# Mutating an antibody Fv against acylphosphatase

The target was acylphosphatase from Bacillota: MIRERLIISGNISEGGIRYFVQMKSSTLSLSGYVKRGLEGDIIVEAQGEKENIDKLKEKLKIGNGFFKVSEIKAEKIDIVSGEKFFAIK

The starting Fv, numbered sequentially along each chain, was: VH: QVQLVQSGAEVKKPGSSVKVSCKASGYTFTDVLTHWVRQAPGQGLEWMGEINPEDGIADYNQRFKGRVTITADESTSTAYMELSSLRSEDTAVYYCARPVNDYVIWLSIWGQGTLVTVSS VL: DIVMTQTPLSLSVTPGQPASISCRSSQSLFLFYEGAGLHWYLQKPGQSPQLLIYELSNRESGVPDRFSGSGSGTDFTLKISRVEAEDVGVYYCMQSGHLPYTFGQGTKLEIK

All structures and outcomes described here were predicted computationally, and none was checked by experiment.

## The CDR1 loops and their surroundings

The first candidate carried light Y33W, at a tyrosine that lay against target M23 and K24. It was computed to be neutral, so the starting design remained the running best. Tryptophan touched the same helical residues, suggesting that its larger ring had little to add.

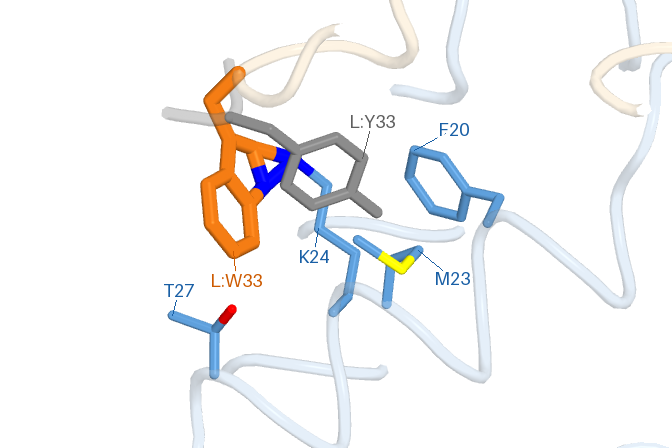
Light Y33W is shown near target F20, M23, K24 and T27, with the old side chain gray, the new one orange and target residues blue. In every panel, a dashed line is a polar contact in that particular model; the text follows the consensus of the predictions, so the two can differ.

Heavy L33W replaced a leucine that rested on target I88 and K89. This mutation was computed to be strongly unfavorable and was dropped. No reliable arrangement of the complex emerged, so crowding by the bulky ring was only a possible explanation.

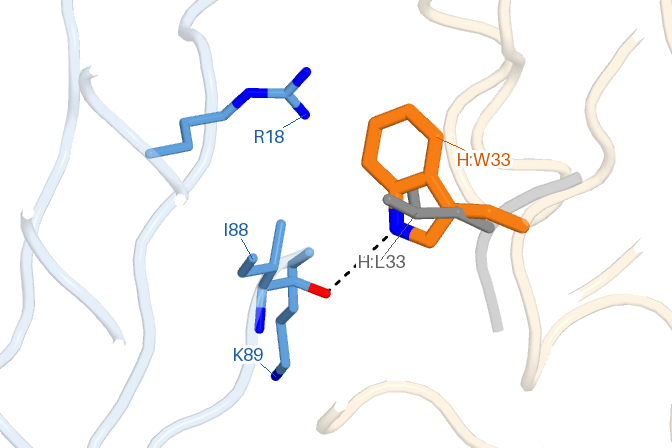
Heavy L33W is shown beside target R18, I88 and K89.

Next came light Y33W + E55W + L99Q. Light Y33 had touched target M23 and K24, light L99 had touched target G16, and light E55 had no consistent partner. Computed to be unfavorable, the combination was discarded. Its placement on the target was uncertain, and no single mutation could be blamed.

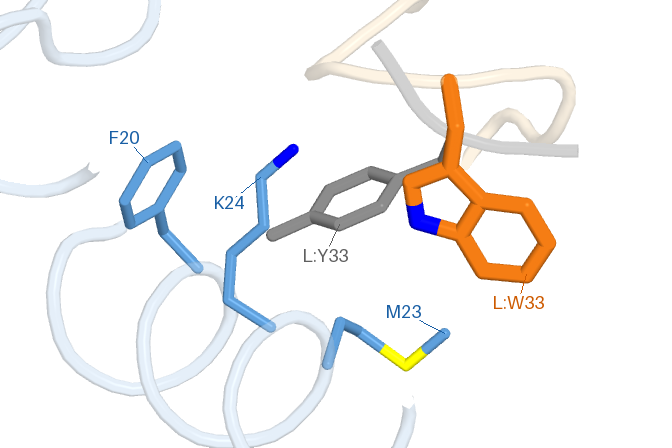
Light Y33W is shown with target F20, M23 and K24.

## Heavy CDR3 and the target's last strand

Heavy D102F changed an aspartate that sat against target A87 and shared a backbone hydrogen bond with target I88. The change was computed to be neutral and was not kept. Phenylalanine preserved both interactions. Elsewhere, gains such as a salt bridge from heavy E54 to target K89 may have been offset by losses such as the packing of heavy I57 against target R36.

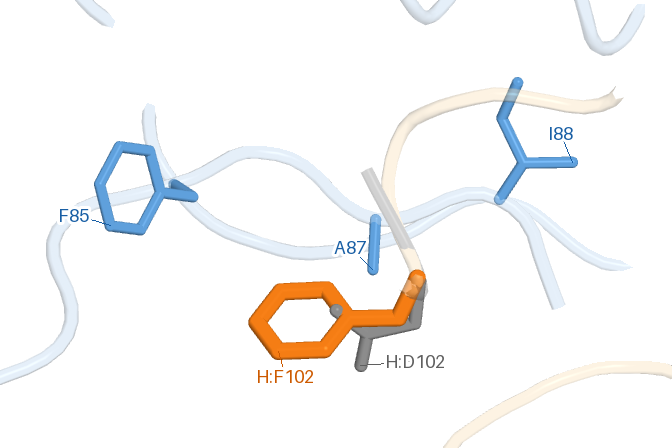
Heavy D102F is shown alongside target F85, A87 and I88.

Heavy D102Q replaced the same aspartate beside target A87 and I88. It was computed to be strongly favorable and became the running best. Glutamine retained the original contacts, while heavy Y103 gained packing against target F86 and A87, and light F32 reached target F66.

Losing the negative charge seemed insufficient as an explanation, since phenylalanine had removed it too. A flexible, uncharged polar side chain may have let the loop settle more closely along the strand, with the benefit appearing at neighboring residues.

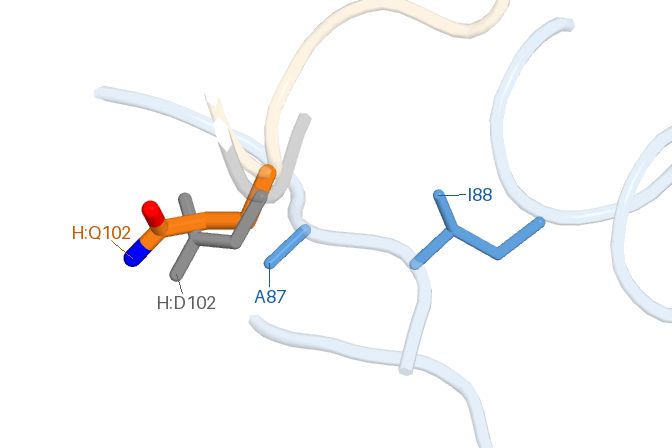
Heavy D102Q is shown alongside target A87 and I88.

On that background, heavy Y103Q altered a tyrosine that contacted target F85, F86 and A87 and hydrogen-bonded through its backbone to target Q22. The effect was computed to be neutral, and tyrosine stayed. In a shifted pose, glutamine held on to target Q22 and F85 but left F86 and A87. New contacts, including heavy Q102 against target F85, may have compensated.

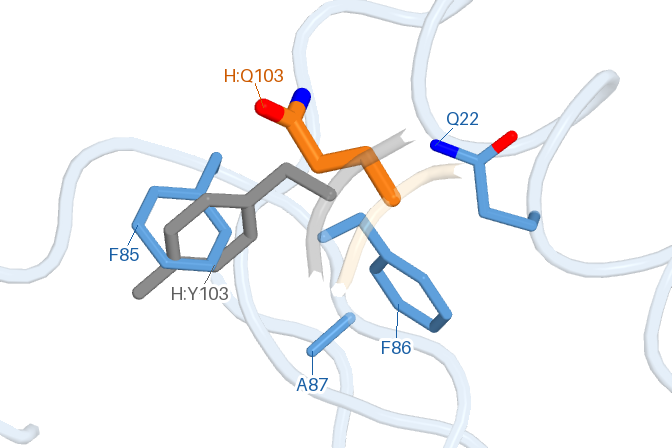
Heavy Y103Q is shown with target Q22, F85, F86 and A87.

## Light CDR3 and the adjoining loops

The next candidate combined light G37V + H98F + P100K. In the running best, light H98 touched target F66, while light G37 and P100 made no lasting contact with the target. The set was computed to be favorable, and all three mutations joined heavy D102Q in the running best.

Light F98 lay against target N64 and F66, whereas the new valine and lysine had no steady partners. Light Q27 also met target F66, and light F32 traded that residue for target K24 and G63. A more hydrophobic ring plausibly suited the target's phenylalanine, but the mutations were never separated, so the credit belonged to the group.

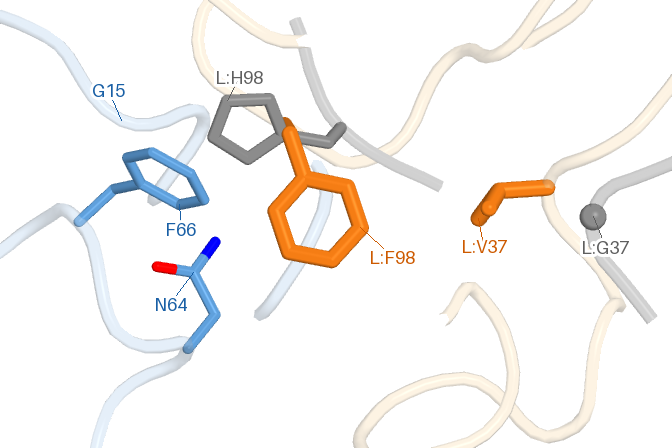
Light H98F and G37V are shown with target G15, N64 and F66.

Light L99D changed a leucine that by then rested against target F66. This candidate was computed to be favorable and took over as the running best. The pose shifted, and the aspartate hydrogen-bonded to the backbone of target G15, G16 and I17, packed against G16, and formed salt bridges with target R18 and R36.

Backbone NH groups near the start of a helix often lack partners, and with arginines nearby they make a natural site for a carboxylate. That chemistry probably explained the gain. Elsewhere, heavy E54 and D55 gained salt bridges to target K89 and K35, respectively, although heavy D59 lost its bridge to target R18.

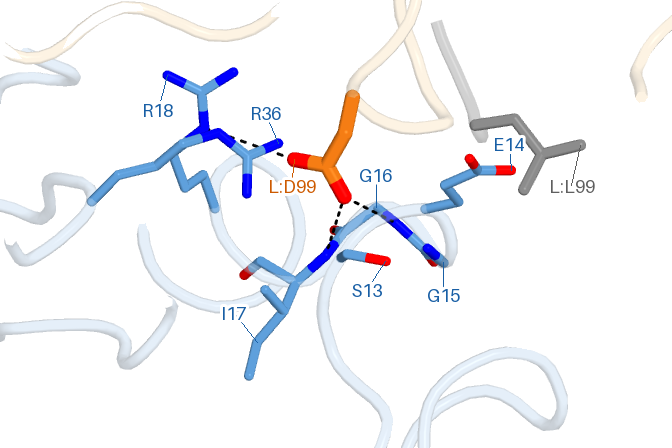
Light L99D is shown with target S13 through R18 and R36, with the old binder laid onto the new pose.

Heavy Q102E + heavy Y103R + light D99Y altered both CDR3 loops. Heavy Q102 had contacted target A87 and I88, heavy Y103 had met target Q22 and F85 through A87, and light D99 had engaged target G15 through R18 and R36. Together the mutations were computed to be strongly unfavorable, and none was retained.

The pose moved again. Both heavy positions kept their backbone hydrogen bonds, though the arginine no longer reached target F86 or A87. Light Y99 lay against target E14 and G15 without the aspartate's hydrogen bonds or salt bridges. Losing that network was a likely cost, but the new heavy-chain charges could also have contributed.

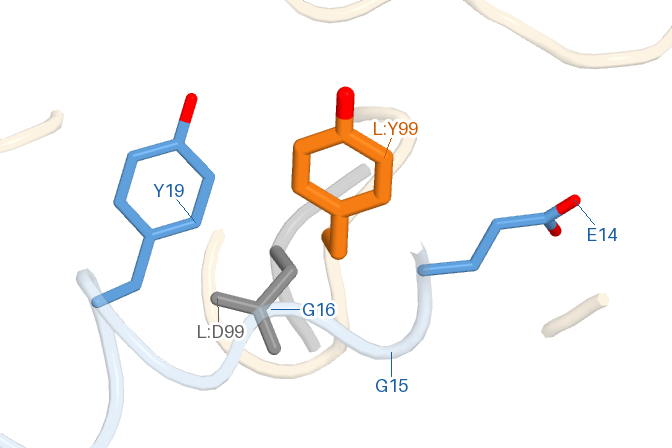
Light D99Y is shown with target E14, G15, G16 and Y19, with the old binder superimposed on the new pose.

## The light chain along the target helix

Light L31Y replaced a leucine that only grazed target F66. The mutation was computed to be neutral, leaving the running best unchanged. Tyrosine reached target F20, M23 and N64, and the contacts did not explain why this extra packing brought no benefit.

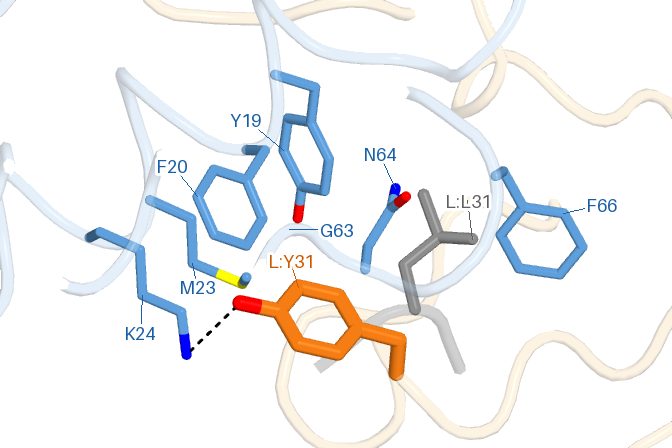
Light L31Y is shown among target Y19, F20, M23, K24, G63, N64 and F66.

Light G97H added a side chain where glycine had made only glancing contact with target G16. It was computed to be unfavorable, so glycine remained. Histidine merely brushed target G16 and Y19, while light D99 lost its hydrogen bond to the backbone of target G15. The added bulk may have disturbed the loop that positioned the aspartate.

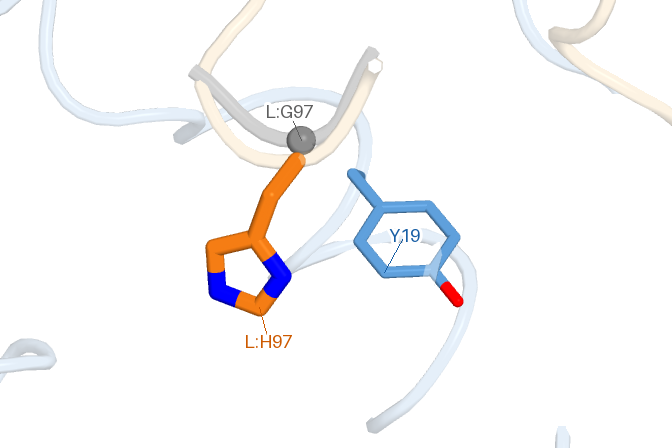
Light G97H is shown next to target Y19.

Light L31W returned to the leucine at the edge of target F66. This candidate was computed to be neutral and was set aside. Tryptophan packed against target Y19, F20 and N64. As with tyrosine, the site appeared to have room for a large ring without rewarding it.

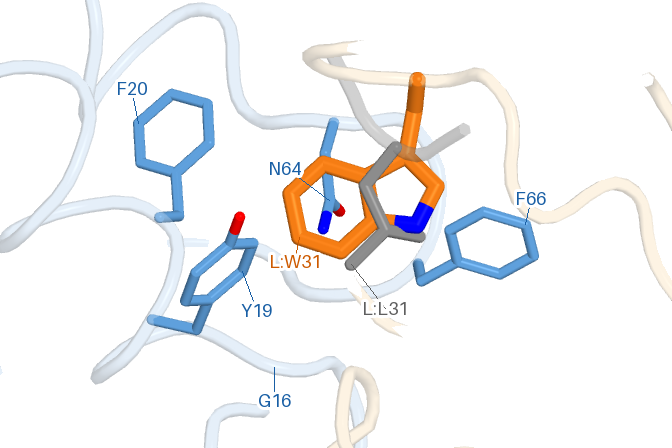
Light L31W is shown among target G16, Y19, F20, N64 and F66.

## The heavy-chain loops near the target's C-terminus

Heavy L33N changed a leucine that, in the running best, touched target K89. Computed to be neutral, it was not carried forward. Asparagine kept that contact, although heavy D59 lost its packing against target R36. Taken with the earlier tryptophan, tried on a different background, this hinted that size mattered more here than hydrophobicity.

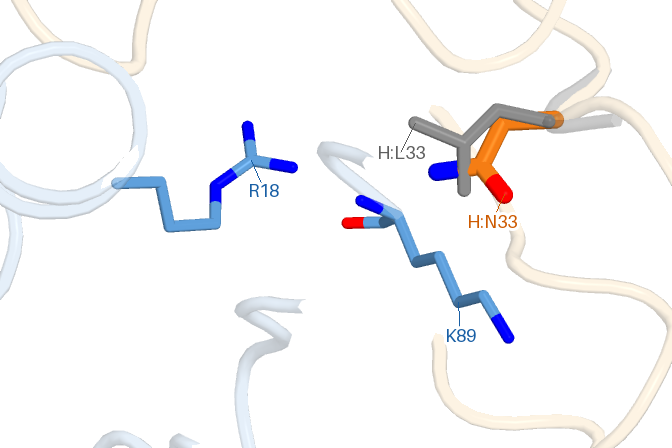
Heavy L33N is shown with target R18 and K89.

Heavy Y103F removed the hydroxyl from the tyrosine that contacted target Q22, F85, F86 and A87. The result was computed to be neutral, and the running best stood. Phenylalanine reproduced the packing and the backbone hydrogen bond, which suggested that the hydroxyl contributed little.

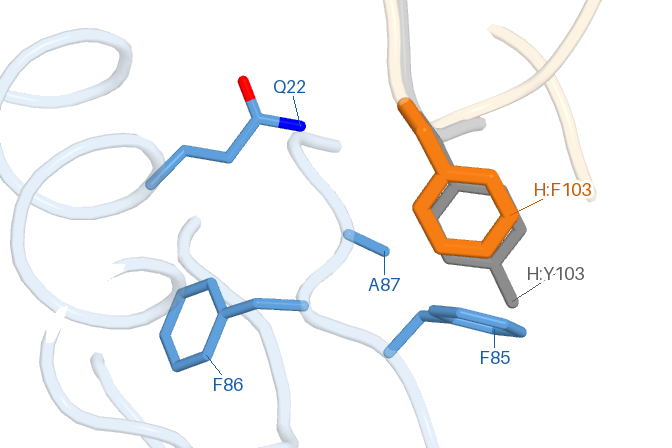
Heavy Y103F is shown with target Q22, F85, F86 and A87.

Another candidate joined heavy Y103R + heavy I105T + light D99Y. Heavy Y103 had contacted target Q22 and F85 through A87, heavy I105 had rested on target Y19 and I88, and light D99 had engaged target G15 through R18 and R36. The combination was computed to be strongly unfavorable and was discarded.

Threonine kept the isoleucine's partners, while arginine retained only target Q22 and F85. Light Y99 touched target E14, G15 and F66, again without the polar network. Loss of the aspartate was a plausible cause, but light D99Y and heavy Y103R always appeared together, so their effects could not be disentangled.

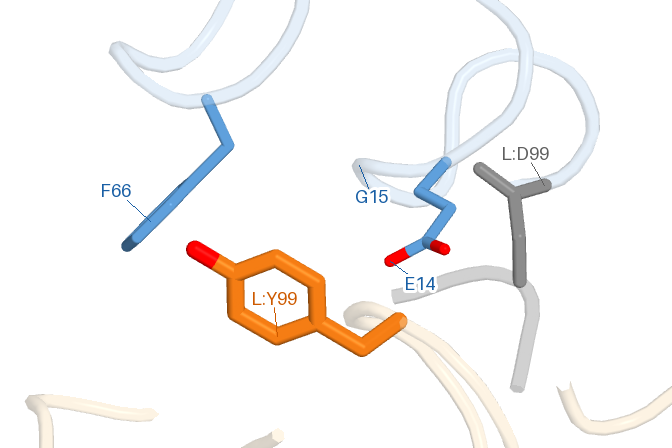
Light D99Y is shown with target E14, G15 and F66, with the old binder overlaid on the new pose.

## The interface as a whole

The best design overall carried heavy D102Q and light G37V + H98F + L99D + P100K. Relative to the start, it was computed to be strongly favorable, and its interface was modelled with confidence.

Its sequence was: VH: QVQLVQSGAEVKKPGSSVKVSCKASGYTFTDVLTHWVRQAPGQGLEWMGEINPEDGIADYNQRFKGRVTITADESTSTAYMELSSLRSEDTAVYYCARPVNQYVIWLSIWGQGTLVTVSS VL: DIVMTQTPLSLSVTPGQPASISCRSSQSLFLFYEGAVLHWYLQKPGQSPQLLIYELSNRESGVPDRFSGSGSGTDFTLKISRVEAEDVGVYYCMQSGFDKYTFGQGTKLEIK

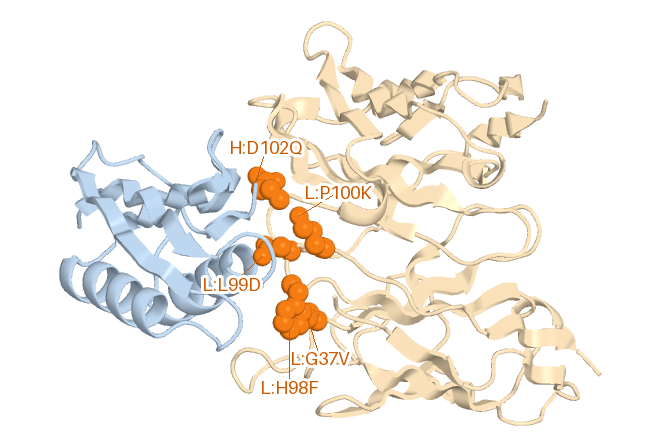
The whole final complex is shown with the target pale blue, the binder pale orange and side chains that differ from the start as orange spheres.

On the light chain, the predictions favored aspartate at position 99, facing the target's G15 to I17 backbone, R18 and R36. They also favored light V37, F98 and K100 as a set. In the final model, these met target Y19, G15 and F66, and E14, respectively, while the aromatic light F32 covered target Y19, F20, M23 and N64.

On the heavy chain, they favored uncharged, polar glutamine at position 102 beside the target's last strand. Tyrosine or phenylalanine at heavy 103 covered target F85 through A87, though glutamine was also tolerated, and heavy I105 supplied hydrophobic contact with target Y19 and I88. Acidic heavy E50, E54, D55 and D59 paired with target R18, K89, K35 and R36, respectively, but were never varied.

The predictions argued against tryptophan at heavy 33, histidine in place of light G97, and combinations that exchanged light D99 for tyrosine while placing arginine at heavy 103. Larger rings at light 31 or 33 brought no computed advantage.